Designing an antibody against a Clostridium DUF3168 protein

The surface covered by this antibody Fv was an acidic patch on a DUF3168 domain-containing protein from Clostridium: a glutamate-rich helix, a short loop and the exposed edge of a strand. The heavy chain made nearly all the contacts, facing the helix with arginines and laying its CDR-H3 loop along the strand.

Target: MDIIELVAESLEPLNLDVIYGWYDKNLNDTHITYLEFDNSEGEFANDEATTEEHYITVDLWTKDSSEVTILKKEIKRLLKLGGFFYQDGADQTEPQTDGSILFHITTRWLYEENL

Starting antibody: VH: EVQLVESGGGLVQPGGSLRLSCAASGFTFSDRNINWVRQAPGKGLEWVGEIIKKLGVPTTHYAESVKGRFTISRDDSKNSLYLQMNSLKTEDTAVYYCARMRRGRIILPGGRLLNYPWGQGTTVTVSS VL: DIVMTQTPLSLSVTPGQPASISCKSSQSLVSDKEISKFNWVLQKPGQSPQRLIYEASNRYSGVPDRFSGSGSGTDFTLKISRVEAEDVGVYYCMQMIKHITFGQGTKLEIK

Computed backbone of the complex, before any changes:
């Protein structure tokens, strides 16, 4: 999938695990998940679609609070360079049973593919 | 698609100089770790050097065999990497590749890693 | 410098049979994240090198399932479960813990 590969390619400079899917509890280190959760036809000419819109979530998972701000900024910078349009995001915390805190940073993106 | 294209190879006399270029398409060199690797005729692969970015600071490293003679530089405005080769020796005769090296796993749907190709290489011949 | 030693240096295999290549490093290749910084690369005749295995055991996209990597620390193995004609070439191991060093290469041929 070219668009999904483009997400992964854009995030390479983070030097983190970048994993298609969702949170992996077997990865104890900081990691990124990404997933396309929707797509649709965009612009039309002569009753035919000229673009396809891809909606992507890119999520940062870390237990290191000192990383949150810098990694969130880098994710945004790298995806914008890759041609993705930022839509929205959410920062969440999840207390863990061992007393640590899991930070979950969601960013959501649009990519328009020309048909 | 992600591509690397080397150029600038040729025939040069010992003691001469040559500048190789590596042009990227489908991605930007900024923030990426790029390496030069060479292969002498009939021989194996030999690392030449790298340009990396650590905490926003670009850094270069070189194999001992080329240190002081070769310099790696990058021009982000042209999305290009250069290998300046000075004081060339006959043992520098090789095909020179630029290659993108990454850290971290990048896992695609189906659990496979994303694969980036090497460039096609450019040939340098150092001969009297 | 980290020395990478491959065995065998040449391998002749009947099509459909398995093949195994060993690589030993002079130093541990394990990073601070307990991950071995060790790769396998294939150079087919007349072609540029191509990546096969990342971090000892992970296949790059487009690499067939018959290729598998194993090992950690200093001892690593590449296995091809069933060799095909397209697998002919020179296989290199490569460390990335301290710059880059390649093994000598293993030439795989079909007999």

All structures and binding changes here were computed, not measured. Numbering is sequential along each chain. Antibody residues are marked heavy or light, and unmarked residues belong to the target. Each variant was made from the running best, initially the starting antibody.

The first variant was heavy Arg32Lys/light Ser31Asp. The arginine formed salt bridges with Glu9 and Glu12 and touched Pro13, while the serine had no steady contact. Applied to the running best, the pair strongly disfavored predicted binding. No reliable bound structure emerged, so contacts could not explain the drop.

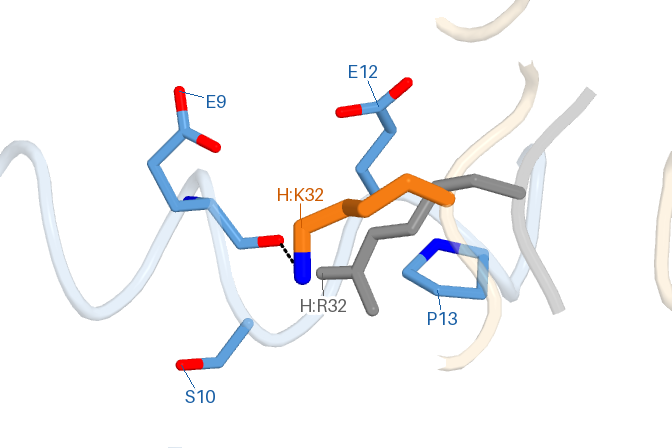
Heavy Arg32Lys near Glu9, Glu12 and Pro13, with the old side chain gray, the new one orange and target residues blue. These views use one predicted model apiece and draw its polar contacts as dashes; the text counts only contacts that most of the models share.

Heavy Asp31Ser/Arg100Ser replaced an aspartate paired with Arg77 and an arginine paired with Glu9 and Glu12. When evaluated, it hurt modelled binding. Heavy Ser31 still rested on Pro13, but heavy Ser100 made no lasting contact. Losing complementary charges was the likely cost.

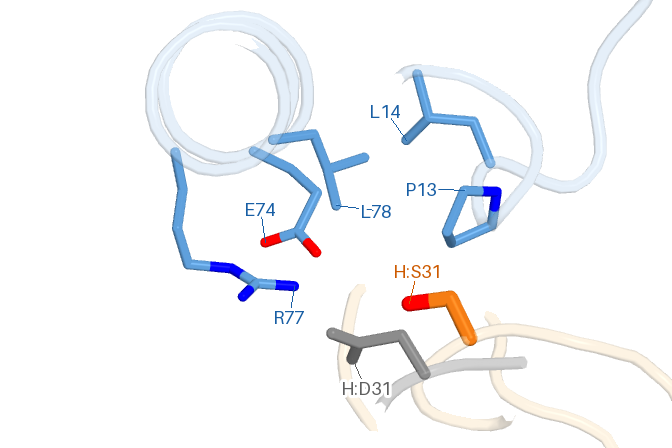
Heavy Asp31Ser near Pro13, Glu74 and Arg77.

Heavy Thr28Ile/Lys53Tyr changed two residues with no steady hold on the target. Predicted binding improved, and this became the running best. The isoleucine settled against Leu6 and Ser10 on the helix, and the tyrosine made a backbone hydrogen bond with Asn15. Either the added nonpolar packing or the new bond could have been responsible.

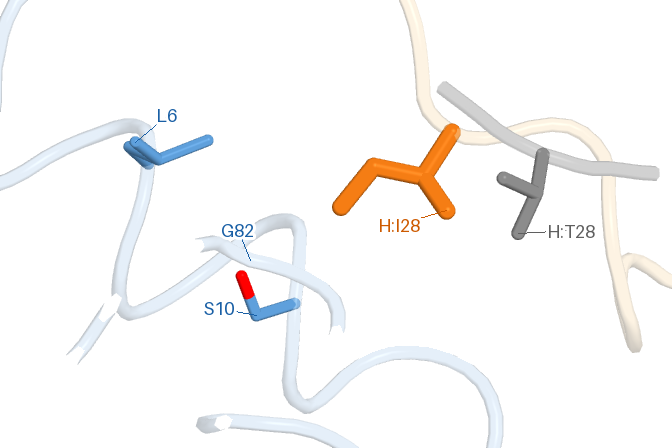
Heavy Thr28Ile near Leu6, Ser10 and Gly82.

In heavy Ile106Met/light Lys33Gln, the old isoleucine lay against Ala8 and Glu12, and the lysine against Asp29. Computed target engagement fell relative to the running best. Both replacements kept those contacts and methionine added Val18, but heavy Ile107 lost its backbone hydrogen bond to Tyr34. Flexible methionine may have unsettled the loop, or the acidic surface may have preferred lysine's charge.

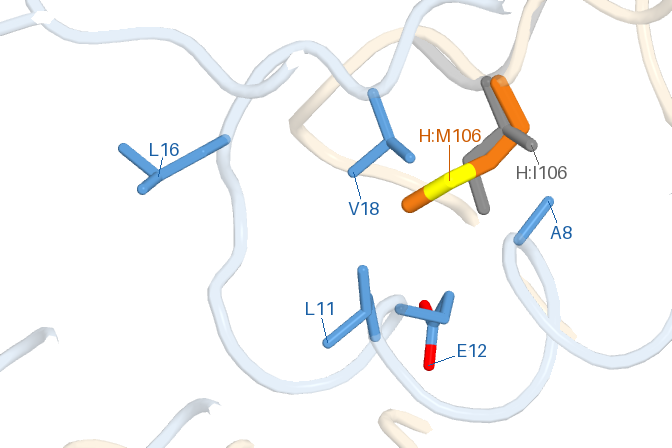
Heavy Ile106Met near Ala8, Glu12 and Val18.

Heavy Arg32Lys/Pro109Gly altered the arginine bridging Glu9 and Glu12 and a proline nestled against Ile4 and Tyr20. Together, the mutations disfavored predicted binding. Lysine kept a salt bridge only to Glu9, and glycine made no steady contact. A smaller charged group and a looser loop probably both mattered.

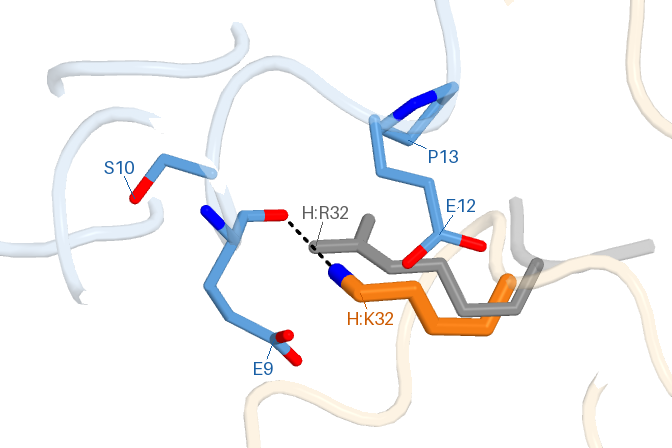
Heavy Arg32Lys near Glu9, Glu12 and Pro13.

Heavy Asn115Ala/light Ser31Asp involved residues without stable target contacts. In the model, it neither helped nor hurt binding, and it was not kept. Neither new side chain engaged the target. This tolerance of light Asp31 suggested that heavy Arg32Lys drove the first variant's decline, although the backgrounds differed.

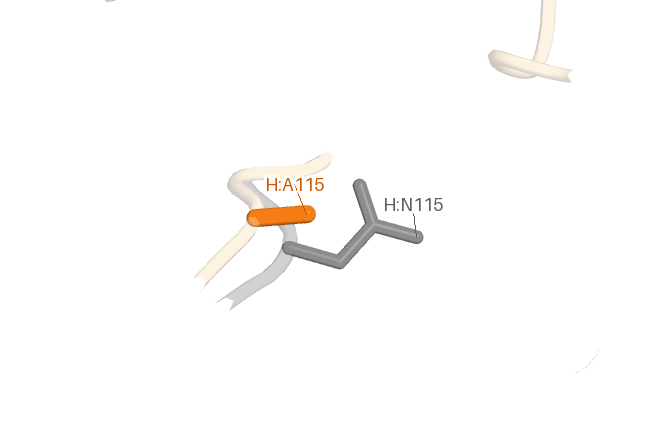
Heavy Asn115Ala, with no target residue close enough to draw.

Heavy Asn33Gln/Tyr116Thr replaced hydrogen-bond partners of Asn15 and Glu9, respectively. Predicted binding held, leaving the running best unchanged. Glutamine preserved the bond to Asn15, while threonine lost Glu9. The tyrosine's bond seemed dispensable, though a new salt bridge from heavy Arg102 to Glu12 may have compensated.

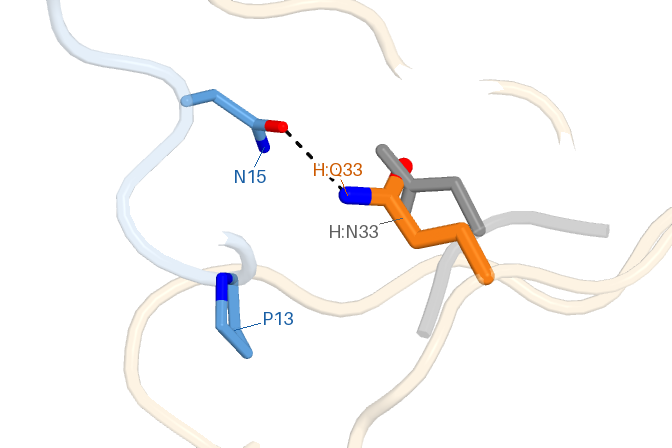
Heavy Asn33Gln near Pro13 and Asn15.

Heavy Arg32Ser/Pro109Gly returned to the arginine on Glu9 and Glu12 and the proline on Ile4 and Tyr20. The effect on modelled engagement was a large reduction. Serine only grazed Glu12 and Pro13, and glycine hardly reached Tyr20. Since lysine had fared less badly alongside the same glycine, a long, positive side chain appeared valuable at heavy position 32.

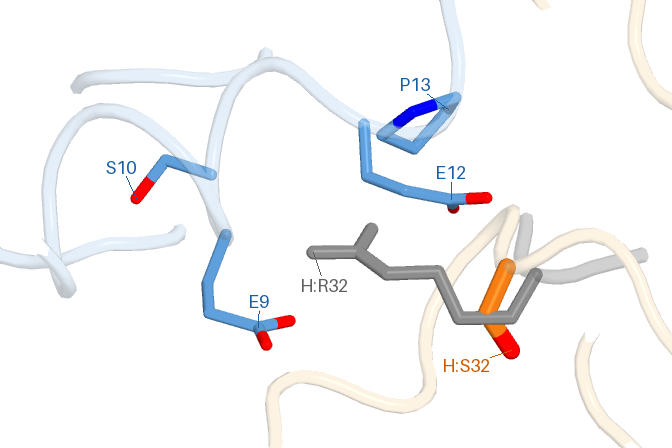
Heavy Arg32Ser near Glu9, Glu12 and Pro13.

Heavy Ile28Asn/Pro109Gly combined that proline mutation with a change to the isoleucine on Leu6 and Ser10. Applied to the running best, it strongly disfavored predicted binding. Asparagine found no steady partner, glycine only brushed Tyr20, and heavy Ile107 lost its bond to Tyr34. Giving up nonpolar packing at two separate sites was the likely cause.

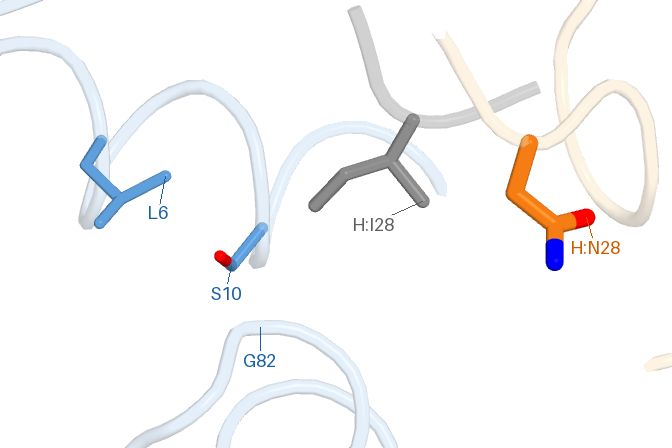
Heavy Ile28Asn near Leu6, Ser10 and Gly82.

In heavy Ile107Trp/Tyr116Lys, the old isoleucine touched Ile19 and paired backbone to backbone with Val18 and Tyr20, while the tyrosine bonded to Glu9. The variant badly hurt computed binding. Lysine gained a salt bridge to Glu9, but tryptophan lost the backbone bond to Tyr20, suggesting that its bulk disturbed the strand pairing.

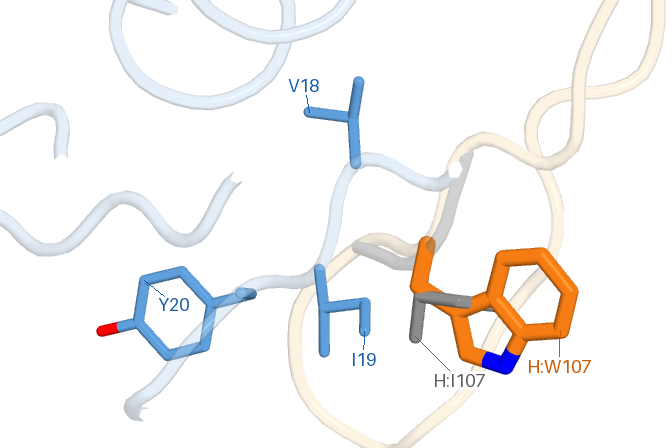
Heavy Ile107Trp near Val18, Ile19 and Tyr20.

Heavy Leu108Trp/Pro109Val changed the leucine on Glu5 and the proline on Ile4 and Tyr20. Predicted binding worsened. Tryptophan still met Glu5, but valine left Ile4 and scarcely reached Tyr20. Neighboring loop residues lost contacts with Glu12, Asp17 and Ile19, perhaps because proline's rigid ring had shaped the loop.

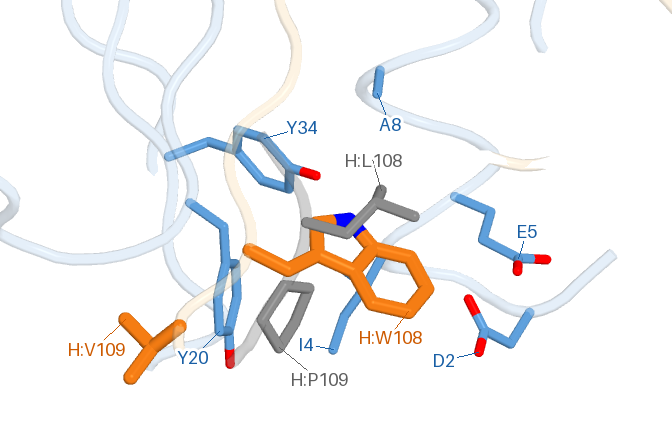
Heavy Leu108Trp/Pro109Val near Ile4, Glu5 and Tyr20.

Heavy Gly104Phe/Tyr116Phe replaced a glycine that skimmed Asn15, Leu16 and Asp17, and the tyrosine bonded to Glu9. Modelled engagement improved, and both mutations were carried forward. Heavy Phe104 lay against Asn15 and Leu16, while heavy Phe116 only brushed Met1 and Glu9. A ring covering surface that glycine had left open was the plausible gain, though neither mutation was tested alone.

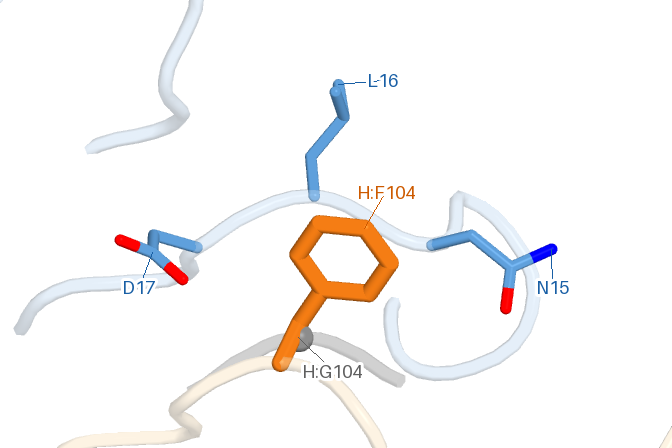
Heavy Gly104Phe near Asn15, Leu16 and Asp17.

Heavy Asp31Leu/Ile107Leu changed the aspartate lying by Pro13, Glu74 and Arg77, and the isoleucine on the strand edge. The pair was predicted to be binding-neutral and was not adopted. Heavy Leu107 preserved the strand contacts, and heavy Leu31 kept Pro13. Losing the attraction to Arg77 may have been balanced by ending the repulsion from Glu74.

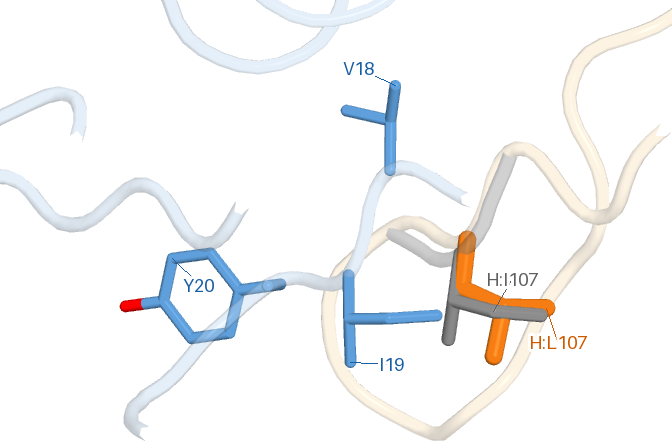
Heavy Ile107Leu near Val18, Ile19 and Tyr20.

Heavy Arg32Tyr/Arg100Gln exchanged both arginines that bridged Glu9 and Glu12. On evaluation, it severely hurt predicted binding. Tyrosine kept a hydrogen bond to the Glu9 backbone and leaned on Glu12, which glutamine hardly reached. Neutral side chains apparently could not stand in for the salt bridges.

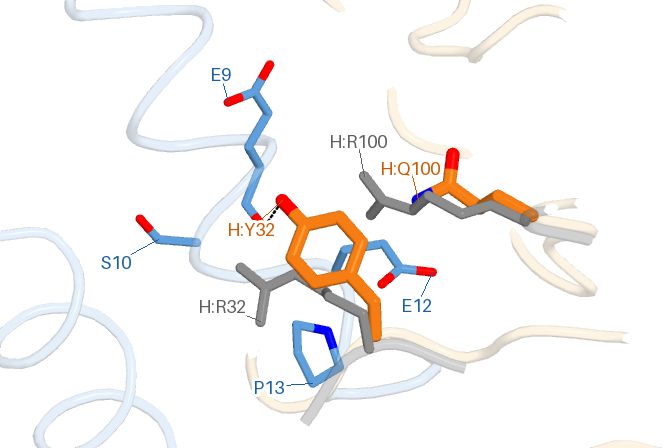
Heavy Arg32Tyr/Arg100Gln near Glu9, Glu12 and Pro13.

In heavy Met101Ile/Arg102Ser, the old methionine had no steady contact, and the arginine formed a salt bridge with Glu12. Computed binding improved, making this the running best. Isoleucine stayed off the target and serine only grazed Glu12. Heavy Leu114 gained packing against Glu5, while heavy Arg32 and heavy Arg112 lost bridges to Glu12 and Glu5, respectively. These contacts did not readily explain the gain.

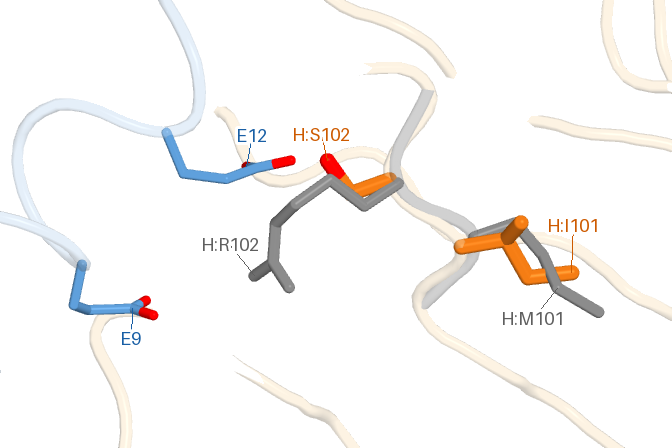
Heavy Met101Ile/Arg102Ser near Glu9 and Glu12.

Heavy Arg100Asn/Leu114Lys replaced the arginine spanning Glu9 and Glu12 and the leucine resting on Glu5 and Glu9. Predicted engagement dropped sharply. Lysine formed salt bridges with Glu5 and Glu9, but asparagine scarcely met Glu12, and heavy Ile28 lost its packing along that helix. Positive charge seemed to need the proper placement.

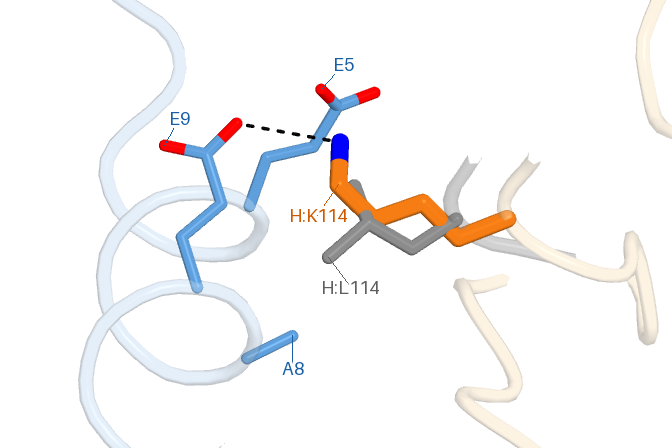
Heavy Leu114Lys near Glu5, Ala8 and Glu9.

Heavy Lys54Gln/Phe104Tyr changed a lysine that brushed Asn15 and the phenylalanine on Asn15 and Leu16. Applied to the running best, it was binding-neutral in the model and was not kept. Glutamine gained a hydrogen bond to Asn15, and tyrosine packed as phenylalanine had, suggesting that either ring suited this loop.

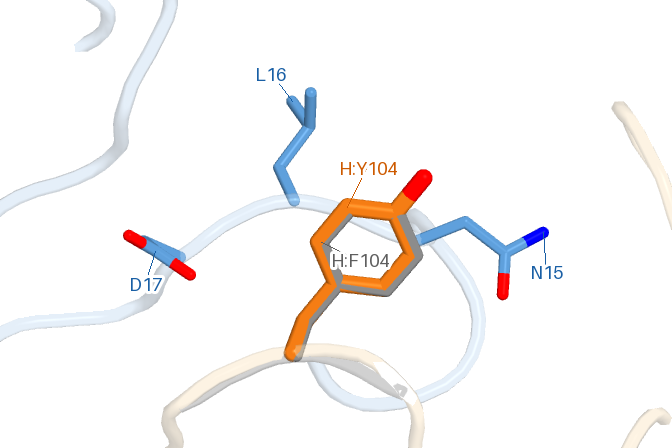
Heavy Phe104Tyr near Asn15, Leu16 and Asp17.

The best design overall carried heavy Thr28Ile/Lys53Tyr/Met101Ile/Arg102Ser/Gly104Phe/Tyr116Phe with an unchanged light chain. It was predicted to bind far better than the start, with a confidently modelled interface.

Final antibody: VH: EVQLVESGGGLVQPGGSLRLSCAASGFIFSDRNINWVRQAPGKGLEWVGEIIYKLGVPTTHYAESVKGRFTISRDDSKNSLYLQMNSLKTEDTAVYYCARISRFRIILPGGRLLNFPWGQGTTVTVSS VL: DIVMTQTPLSLSVTPGQPASISCKSSQSLVSDKEISKFNWVLQKPGQSPQRLIYEASNRYSGVPDRFSGSGSGTDFTLKISRVEAEDVGVYYCMQMIKHITFGQGTKLEIK

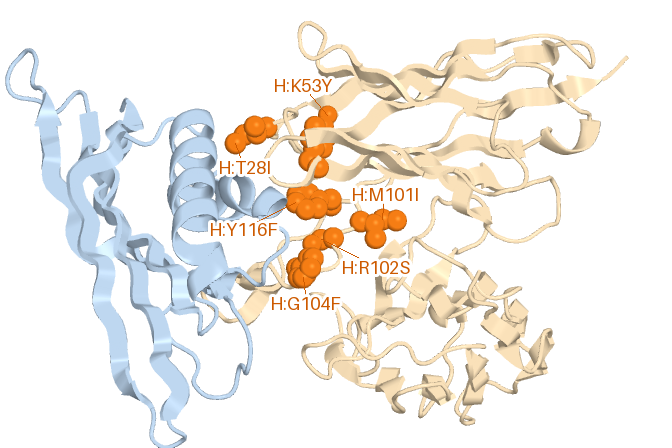
The final complex, with the target pale blue, the antibody pale orange and side chains that differ from the start as orange spheres.

Against this target, the predictions favored arginines at heavy positions 32 and 100, facing Glu9 and Glu12. They also favored a CDR-H3 backbone paired with Val18 and Tyr20 through heavy Arg105 and an isoleucine or leucine at heavy 107, with heavy Ile106 on the helix and heavy Pro109 against Ile4 and Tyr20. Around that core, predicted gains came with isoleucine at heavy 28 beside Leu6, tyrosine at heavy 53 beside Asn15, and an aromatic ring at heavy 104 over Asn15 and Leu16.

Because mutations came in pairs, most individual effects remained inferences. Still, the predictions argued against replacing heavy Arg32, heavy Arg100 or heavy Pro109, putting tryptophan at heavy 107, or expecting a salt bridge elsewhere to make up for a disturbed core.